User: A lone tryptophan sits among leucines and charged side chains at this site on riboflavin kinase from Candidatus Thermoplasmatota. How does my 66-residue minibinder meet it?

Target: MILEGVVVSGLGRGGHFLSIPHYRRLLSEITGFEPYPGTLNVLVGRDRALSAVLRGLRIPEAVVDGRTYGGAWLAPVEIVGNPEIPAWAILPDRSAHPDQLEIISDRNLRRALGLRDGDRILLRVKSI

Starting binder: MKKEIRKIILKFFKRLEKIFVKGIHELLEKNDESGSGKYIKKISALYDLMVKTKKLRDELFEELDA

The predicted pose of the binder on its target:
């Protein structure tokens, strides 16, 4: 499955969950890399976003030390043209924009790929 | 008393999440077997219901803490 998406601004919201130890630990274990504390937000459309991540992994909601951490769906993706850069697409349960996916990597993807808002990106959804 | 009610609500919604996830995966399998997009709307509706259920739980906890 190949997703065509448009790079969009997260307005400071993207990547906040990556500063939270609960999510950093889980995502490091799942992805096998230390996540860069920032996401590339990509507009793909709701049905395509769901088709991509609902086949992947589920992070269930958790309560730890009285705090509730929301769940998410995530799937590994290949960046077309840059297969050496590891990446995963994430859709949090409480996303304000369920037509967008948050892409995580071991590096700043905007900088590594020279991406700006409005640029197109192609992502190949990988099988678990 | 509030602690016990909160625990009951947490157990109930944890069970609901497992049911939603299982249902989504079963519909995805049926959709793949069909070779079409026949179940996409049902998958989307079940996903939306799961999200709404979590919002409802959060509202219930806010009322318990008031």
């Amino acid at each position: 499955m190949i997703l065509e998406g448009v790079v969009v601004s997260g307005l400071g919201r993207g990547g906040h969950f990556l500063s939270i130890p609960h999510y950093r630990r889980l995502l490091s274990e799942i992805t096998g890399f230390e996540p860069y504390p920032g996401t590339l937000n990509v507009l793909v459309g709701r049905d395509r976003a769901l088709s991509a991540v609902l086949r992947g992994l589920r992070i269930p909601e958790a309560v730890v030390d009285g705090r509730t951490y929301g769940g998410a769906w995530l799937a590994p993706v290949e960046i077309v043209g840059n297969p050496e850069i590891p990446a995963w697409a994430i859709l949090p349960d409480r996303s304000a924009h369920p037509d967008q996916l948050e892409i995580i990597s071991d590096r700043n993807l905007r900088r590594a790929l020279g991406l700006r808002d409005g640029d197109r990106i192609l992502l190949r959804v990988k099988s678990i | 008393m509030k602690k016990e009610i909160r625990k009951i609500i947490l157990k109930f919604f944890k069970r609901l999440e497992k049911i939603f996830v299982k249902g989504i995966h079963e519909l995805l399998e049926k959709n793949d077997e069909s070779g079409s997009g026949k179940y996409i709307k049902k998958i989307s509706a079940l996903y939306d219901l799961m999200v709404k259920t979590k919002k409802l739980r959060d509202e219930l906890f806010e009322e318990l803490d008031a």

Advisor: That tryptophan, W73, lies on a target strand, with V21, I24 and H25 of the binder's first helix resting against it. Both binder helices also form salt bridges with the target. All structures and binding outcomes here are computed predictions, not laboratory measurements. Each variant is built from and compared with the incumbent, the best design so far.

User: Does D58A give the binder better affinity than the starting design has?

Advisor: No, predicted affinity is poorer. D58, on the second helix, forms a salt bridge with target R94. Alanine has no charge to offer that arginine, which may be why the variant cannot be placed reliably. D58 stays.

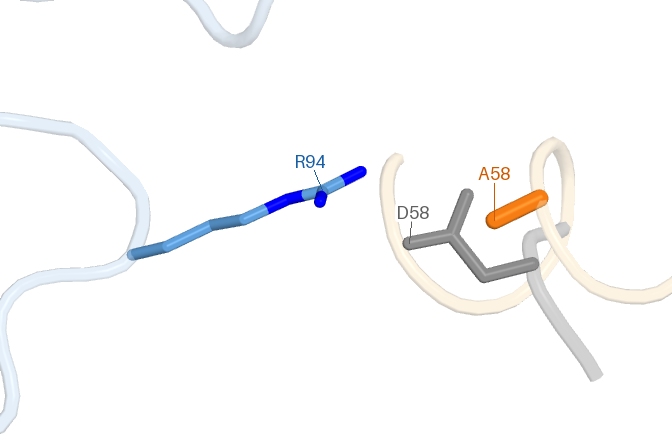
D58A beside target R94, with the old side chain gray, the new one orange and the target's residues blue. Dashes in these pictures mark polar contacts in a single prediction; the text counts only contacts that most of the models share.

User: Does R57N improve recognition of the target?

Advisor: Yes, predicted recognition improves, and this variant becomes the incumbent. On the second helix, R57 pairs with target E61 but lies near the similarly charged target R94. Asparagine makes no lasting contact, while binder Y47 leaves target L54 to lean on W73 and D93, hydrogen bonding to the latter. Reduced repulsion or the resettled tyrosine could contribute.

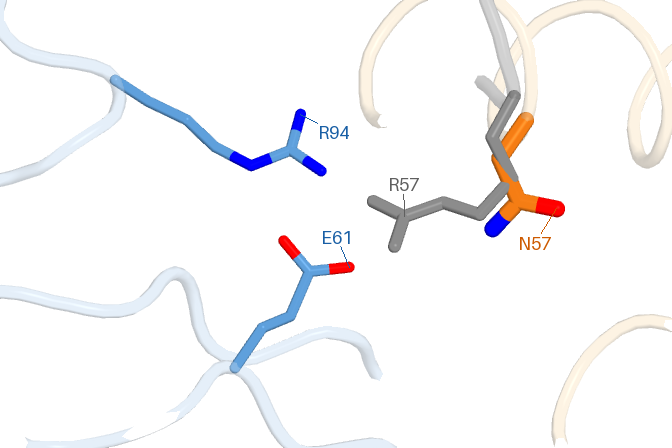
R57N with target E61 and R94.

User: Do I40A and Y47G together make the association less stable?

Advisor: Yes, the modelled association is far less stable, so neither is kept. In the incumbent's second helix, I40 rests on target D47, and Y47 spans target L50, W73 and D93. The variant has no dependable binding position. Lost packing and glycine's tendency to loosen helices are plausible causes, but the two replacements cannot be separated here.

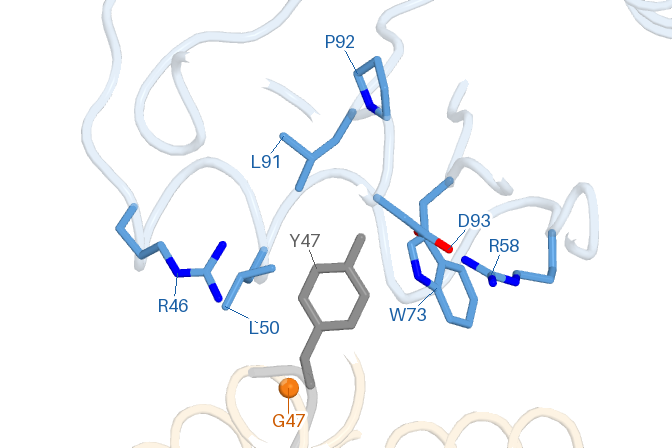
Y47G laid onto the earlier design's pose, with target residues including L50, W73 and D93.

User: Does V21T compromise binding relative to the incumbent?

Advisor: No, it is predicted to match the incumbent, which keeps V21. This first-helix valine lies against target W73, and the similarly shaped threonine touches both W73 and R58. Other contacts are traded: binder I24 reaches W73, for example, while binder Y47 loses its hydrogen bond. A small branched residue seems to suit position 21 even with a hydroxyl.

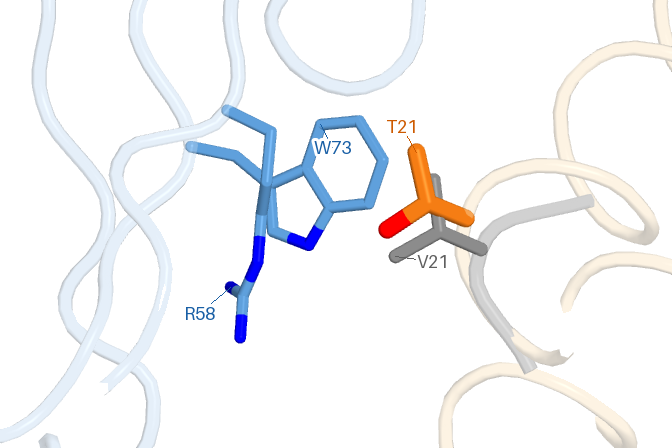
V21T with target R58 and W73.

User: Do H25K and K54F together leave affinity where it is?

Advisor: No, predicted affinity actually increases, and both enter the incumbent. On the first helix, K25 keeps histidine's contact with target W73 but gives up a hydrogen bond to the backbone of target L54. On the second, F54 still lies against target E61, without lysine's salt bridge. Losing polar contacts does not explain the gain, and neither replacement can be credited alone.

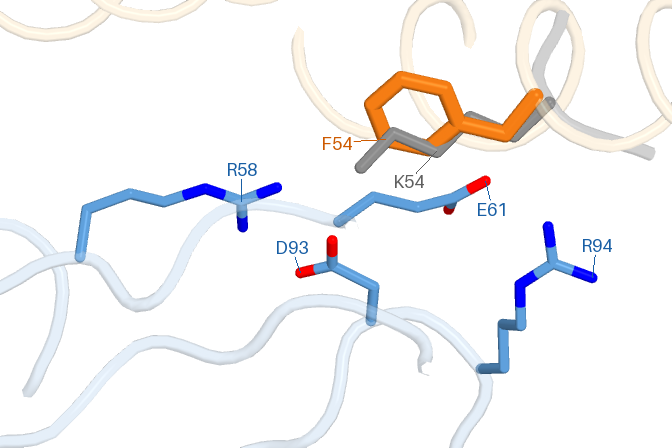
K54F with target R58, E61, D93 and R94.

User: Does D48L give better affinity than the incumbent has?

Advisor: No, computed affinity is poorer, and D48 stays. This second-helix aspartate forms a salt bridge with target R46, which leucine only grazes. Binder Y47 also lets go of target D93. A new hydrogen bond from binder S44 to target D47 apparently fails to compensate.

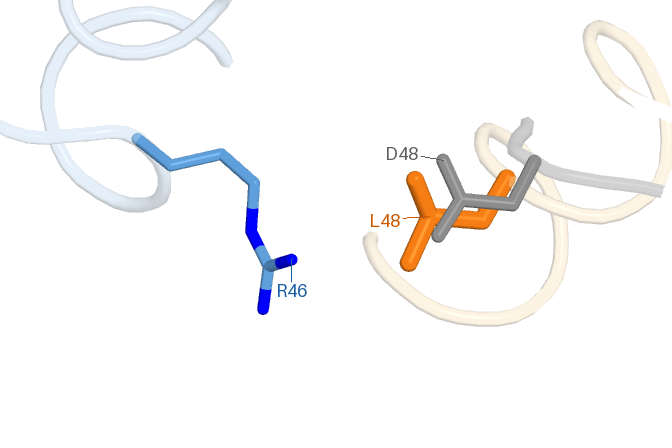
D48L with target R46.

User: Does F54L confer improved recognition?

Advisor: No, predicted recognition worsens sharply, so F54 is retained. Its ring lies against target E61, whereas the leucine variant has no trustworthy placement. Being hydrophobic is apparently not enough here, and the ring's breadth or flatness may matter.

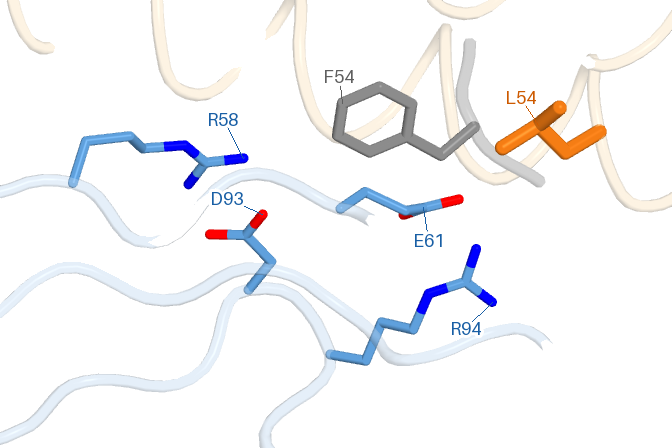
F54L laid onto the earlier design's pose, with target R58, E61, D93 and R94.

User: Does I43V make the association less stable?

Advisor: No, modelled stability is about the same, and I43 remains. Either side chain only brushes target L54 from the second helix, so trimming a carbon probably costs little. Binder S44 gains a hydrogen bond to target D47 without evident benefit.

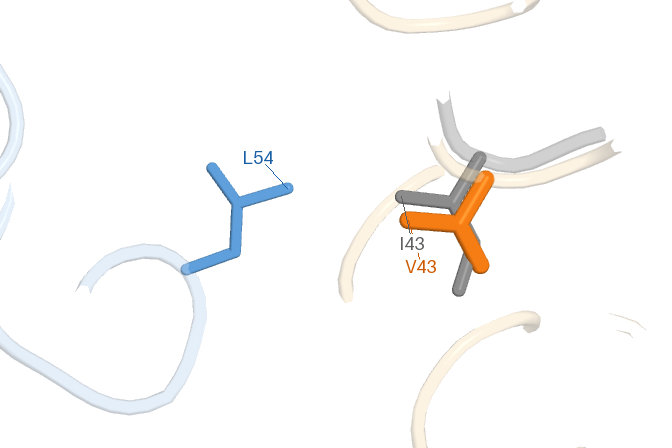
I43V with target L54.

User: Does V21W compromise binding?

Advisor: Yes, predicted binding suffers badly, and V21 stays. Valine fits against target R58 and W73, but with tryptophan no convincing complex emerges. Since threonine is tolerated, the likely problem is too much bulk for the space.

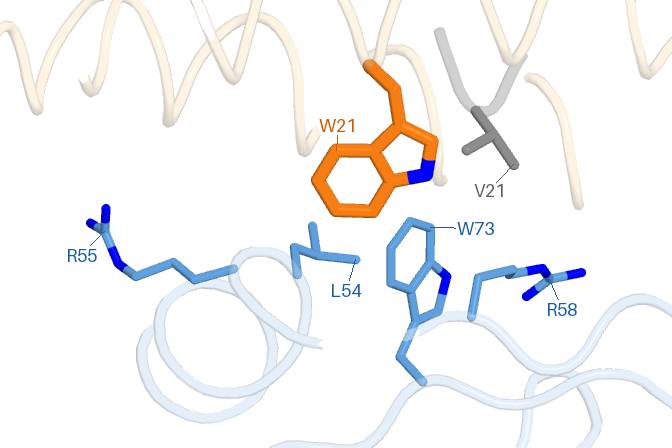
V21W laid onto the earlier design's pose, with target L54, R55, R58 and W73.

User: Does L10F leave affinity intact?

Advisor: No, predicted affinity drops steeply, so L10 is kept. This first-helix leucine meets target V63 in a simple hydrophobic contact. A larger, stiffer ring may not fit there, though the variant's placement is too uncertain to confirm that.

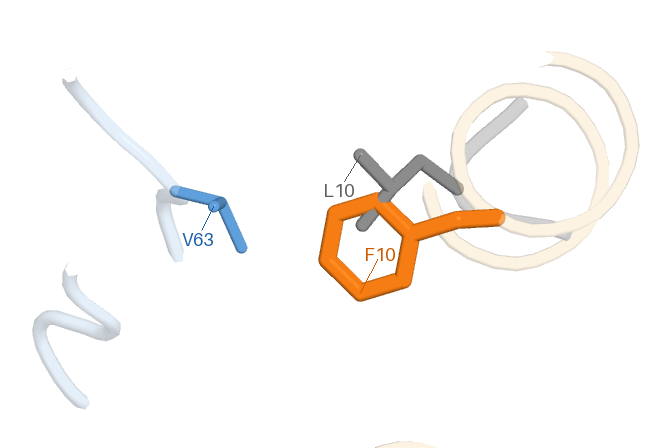
L10F laid onto the earlier design's pose, with target V63.

User: Does L28Q give the binder better affinity?

Advisor: No, expected affinity is far poorer, and the incumbent stands. From the first helix, L28 nestles against target L54 and R55. The variant finds no clear seat, plausibly because glutamine puts a polar amide against a leucine and the hydrocarbon stem of an arginine.

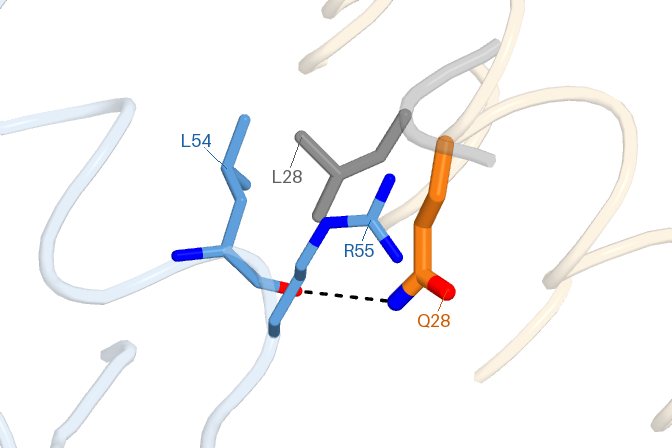
L28Q with target L54 and R55.

User: Does L28I improve recognition?

Advisor: No, predicted recognition is essentially unaffected, and L28 stays. Isoleucine preserves the contacts with target L54 and R55, while binder I24 and Y47 pick up a little packing. Set beside glutamine, this suggests that position 28 needs hydrophobic character more than an exact shape.

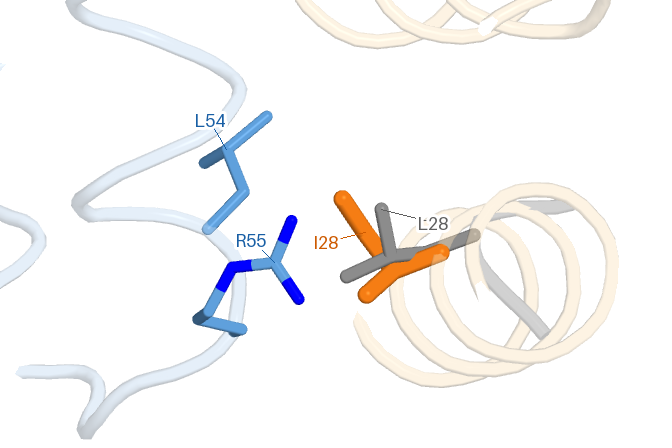
L28I with target L54 and R55.

User: Does K41A make the association less stable?

Advisor: Yes, the computed association becomes much less stable, so K41 remains. This second-helix lysine forms a salt bridge with target D47. Alanine holds no consistent contact, and binder Y47 also loses its packing against target D93. The charge pair may help hold this helix in position.

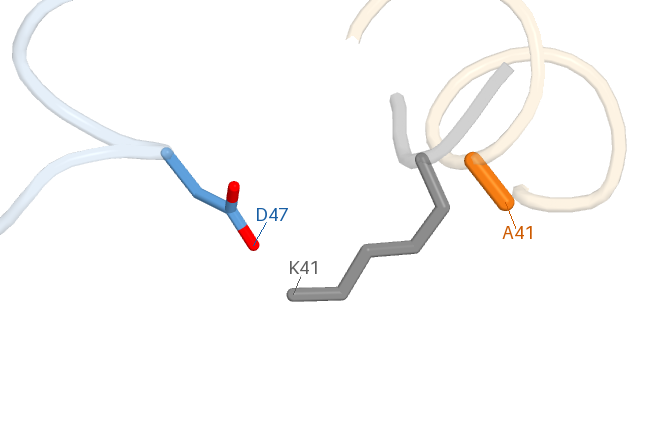
K41A with target D47.

User: Does N57K compromise binding relative to the incumbent?

Advisor: No, it is a predicted improvement, and K57 joins the incumbent. Where asparagine has no regular partner, lysine forms a salt bridge with target E61, despite lying near target R94. The original arginine has these same contacts, so they cannot be the whole explanation. Perhaps a positive charge here is more useful now that binder position 54 no longer pairs with E61.

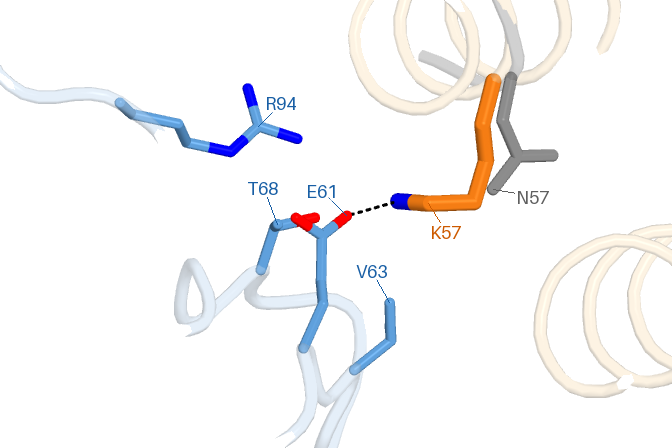
N57K with target E61, V63, T68 and R94.

User: Does D48A leave affinity intact?

Advisor: No, predicted affinity drops, and D48 is kept. Alanine hardly reaches target R46, the aspartate's salt-bridge partner. Both a small and a larger nonpolar replacement fall short, which points to the missing charge more than to size.

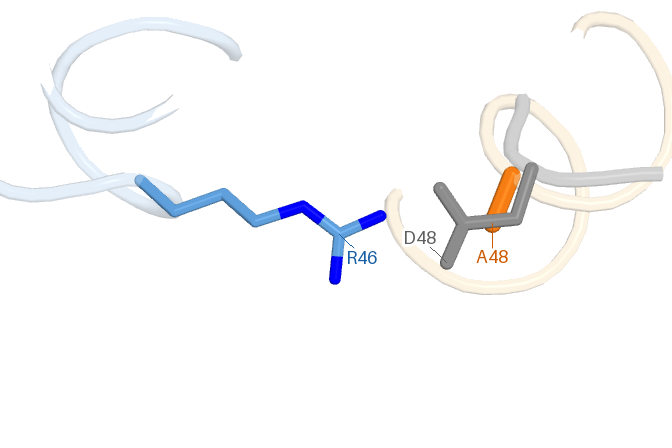
D48A with target R46.

User: Does M50F give better affinity than the incumbent has?

Advisor: No, computed affinity is about equal, so M50 stays. From the second helix, methionine skims target R58, W73 and D93, while phenylalanine settles against R58 and W73. Packing grows elsewhere too, but binder L10 leaves target V63, and binder Y47 loses its W73 contact and its hydrogen bond. The gains and losses seem to cancel.

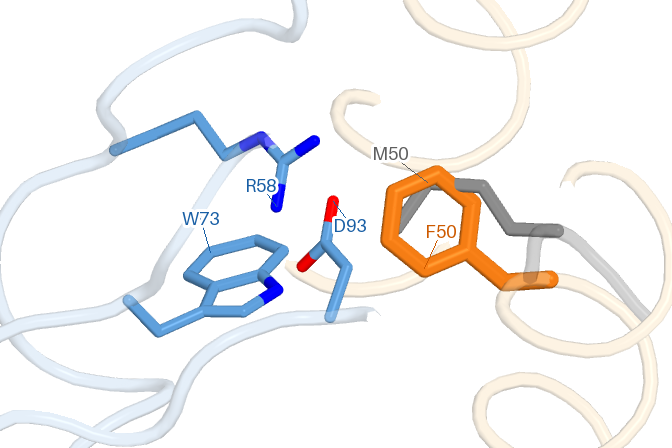
M50F with target R58, W73 and D93.

User: Do D32Q and M50F together improve recognition?

Advisor: No, predicted recognition worsens greatly, and neither is adopted. On the first helix, D32 forms a salt bridge with target R55, which neutral glutamine scarcely contacts. Binder F50 now rests only on target R58. Since M50F alone makes little difference, losing the salt bridge is the likelier cause, although the replacements may interact.

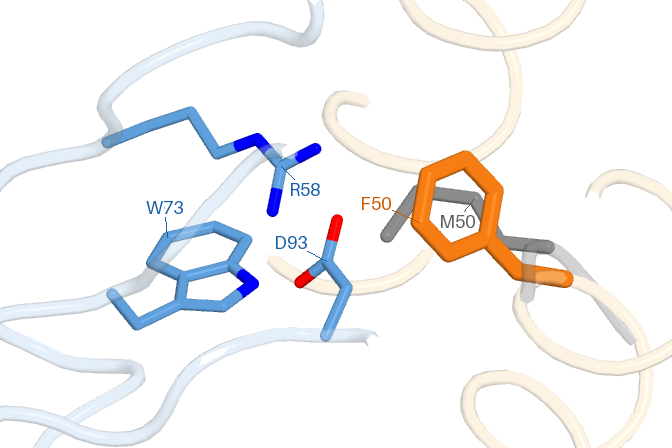
M50F in the paired variant, with target R58, W73 and D93.

User: Does S44E make the association less stable?

Advisor: Yes, modelled stability falls a long way, and S44 stays. This second-helix serine hydrogen bonds to target R46. Glutamate might seem a natural partner for arginine, yet the variant has no well-defined position on the target. Crowding or repulsion from target D47 could be responsible.

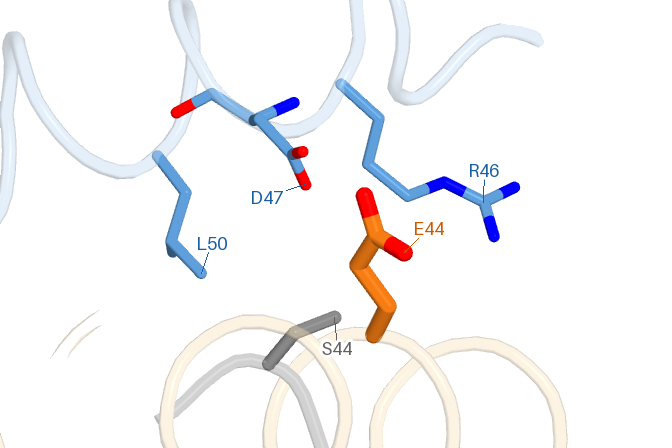
S44E with target R46, D47 and L50.

User: Does Y47F compromise binding?

Advisor: No, predicted binding matches the incumbent's, and Y47 is retained. Phenylalanine keeps target L50 and W73 and adds L54, while losing D93 and the hydrogen bond to it. Binder M50 also gains contact with target R58. The ring therefore seems to matter more than its hydroxyl.

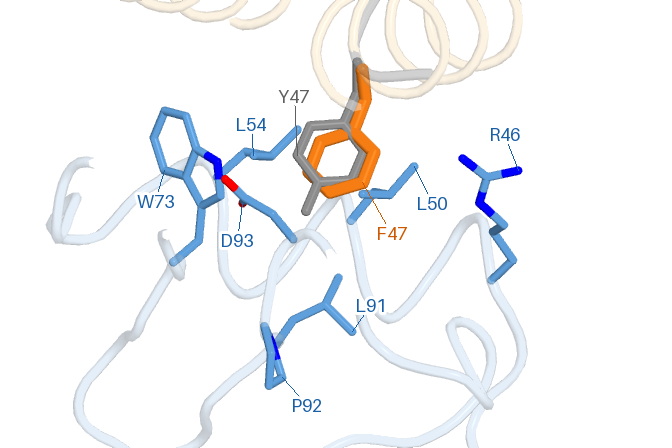
Y47F with target residues including L50, L54, W73 and D93.

User: Which design is best overall?

Advisor: The incumbent carrying H25K, K54F and R57K, the last reached by way of asparagine. It is predicted to bind far better than the starting design, and its interface is modelled with confidence.

Final binder: MKKEIRKIILKFFKRLEKIFVKGIKELLEKNDESGSGKYIKKISALYDLMVKTFKLKDELFEELDA

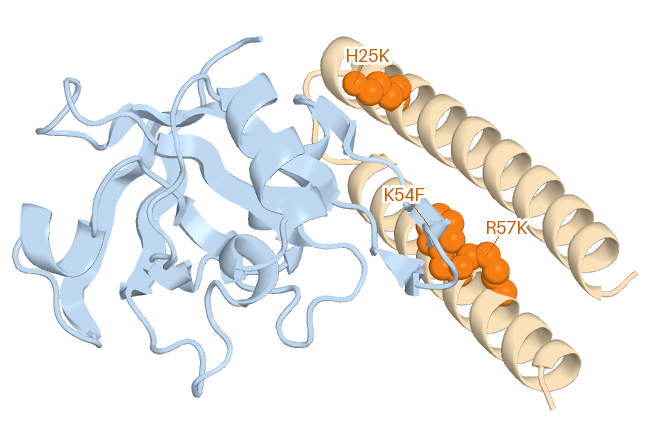
The whole final complex, with the target pale blue, the binder pale orange and side chains that differ from the start as orange spheres.

User: What does this target want from a binder?

Advisor: The predictions favor a closely fitted, mostly hydrophobic face over target L50, L54 and W73. On the binder, that means a small branched residue at 21, leucine or isoleucine at 28, and probably an aromatic ring at 47. Leucine is preferred to phenylalanine at 10, against target V63, while the reverse holds at 54, against target E61. Lysine at 25 is supported only in company with F54.

Around that face, they favor complementary charges: binder D32, D48 and D58 opposite target R55, R46 and R94, and binder K41 and K57 toward target D47 and E61. The benefit of K57 is seen only with K25 and F54 present, and position 44 appears to suit a small polar residue.

They argue against neutralizing 32, 41, 48 or 58, adding bulky rings at 10 or 21, making 28 polar, or putting glutamate at 44. Extra contacts alone, as with phenylalanine at 50, need not improve predicted binding.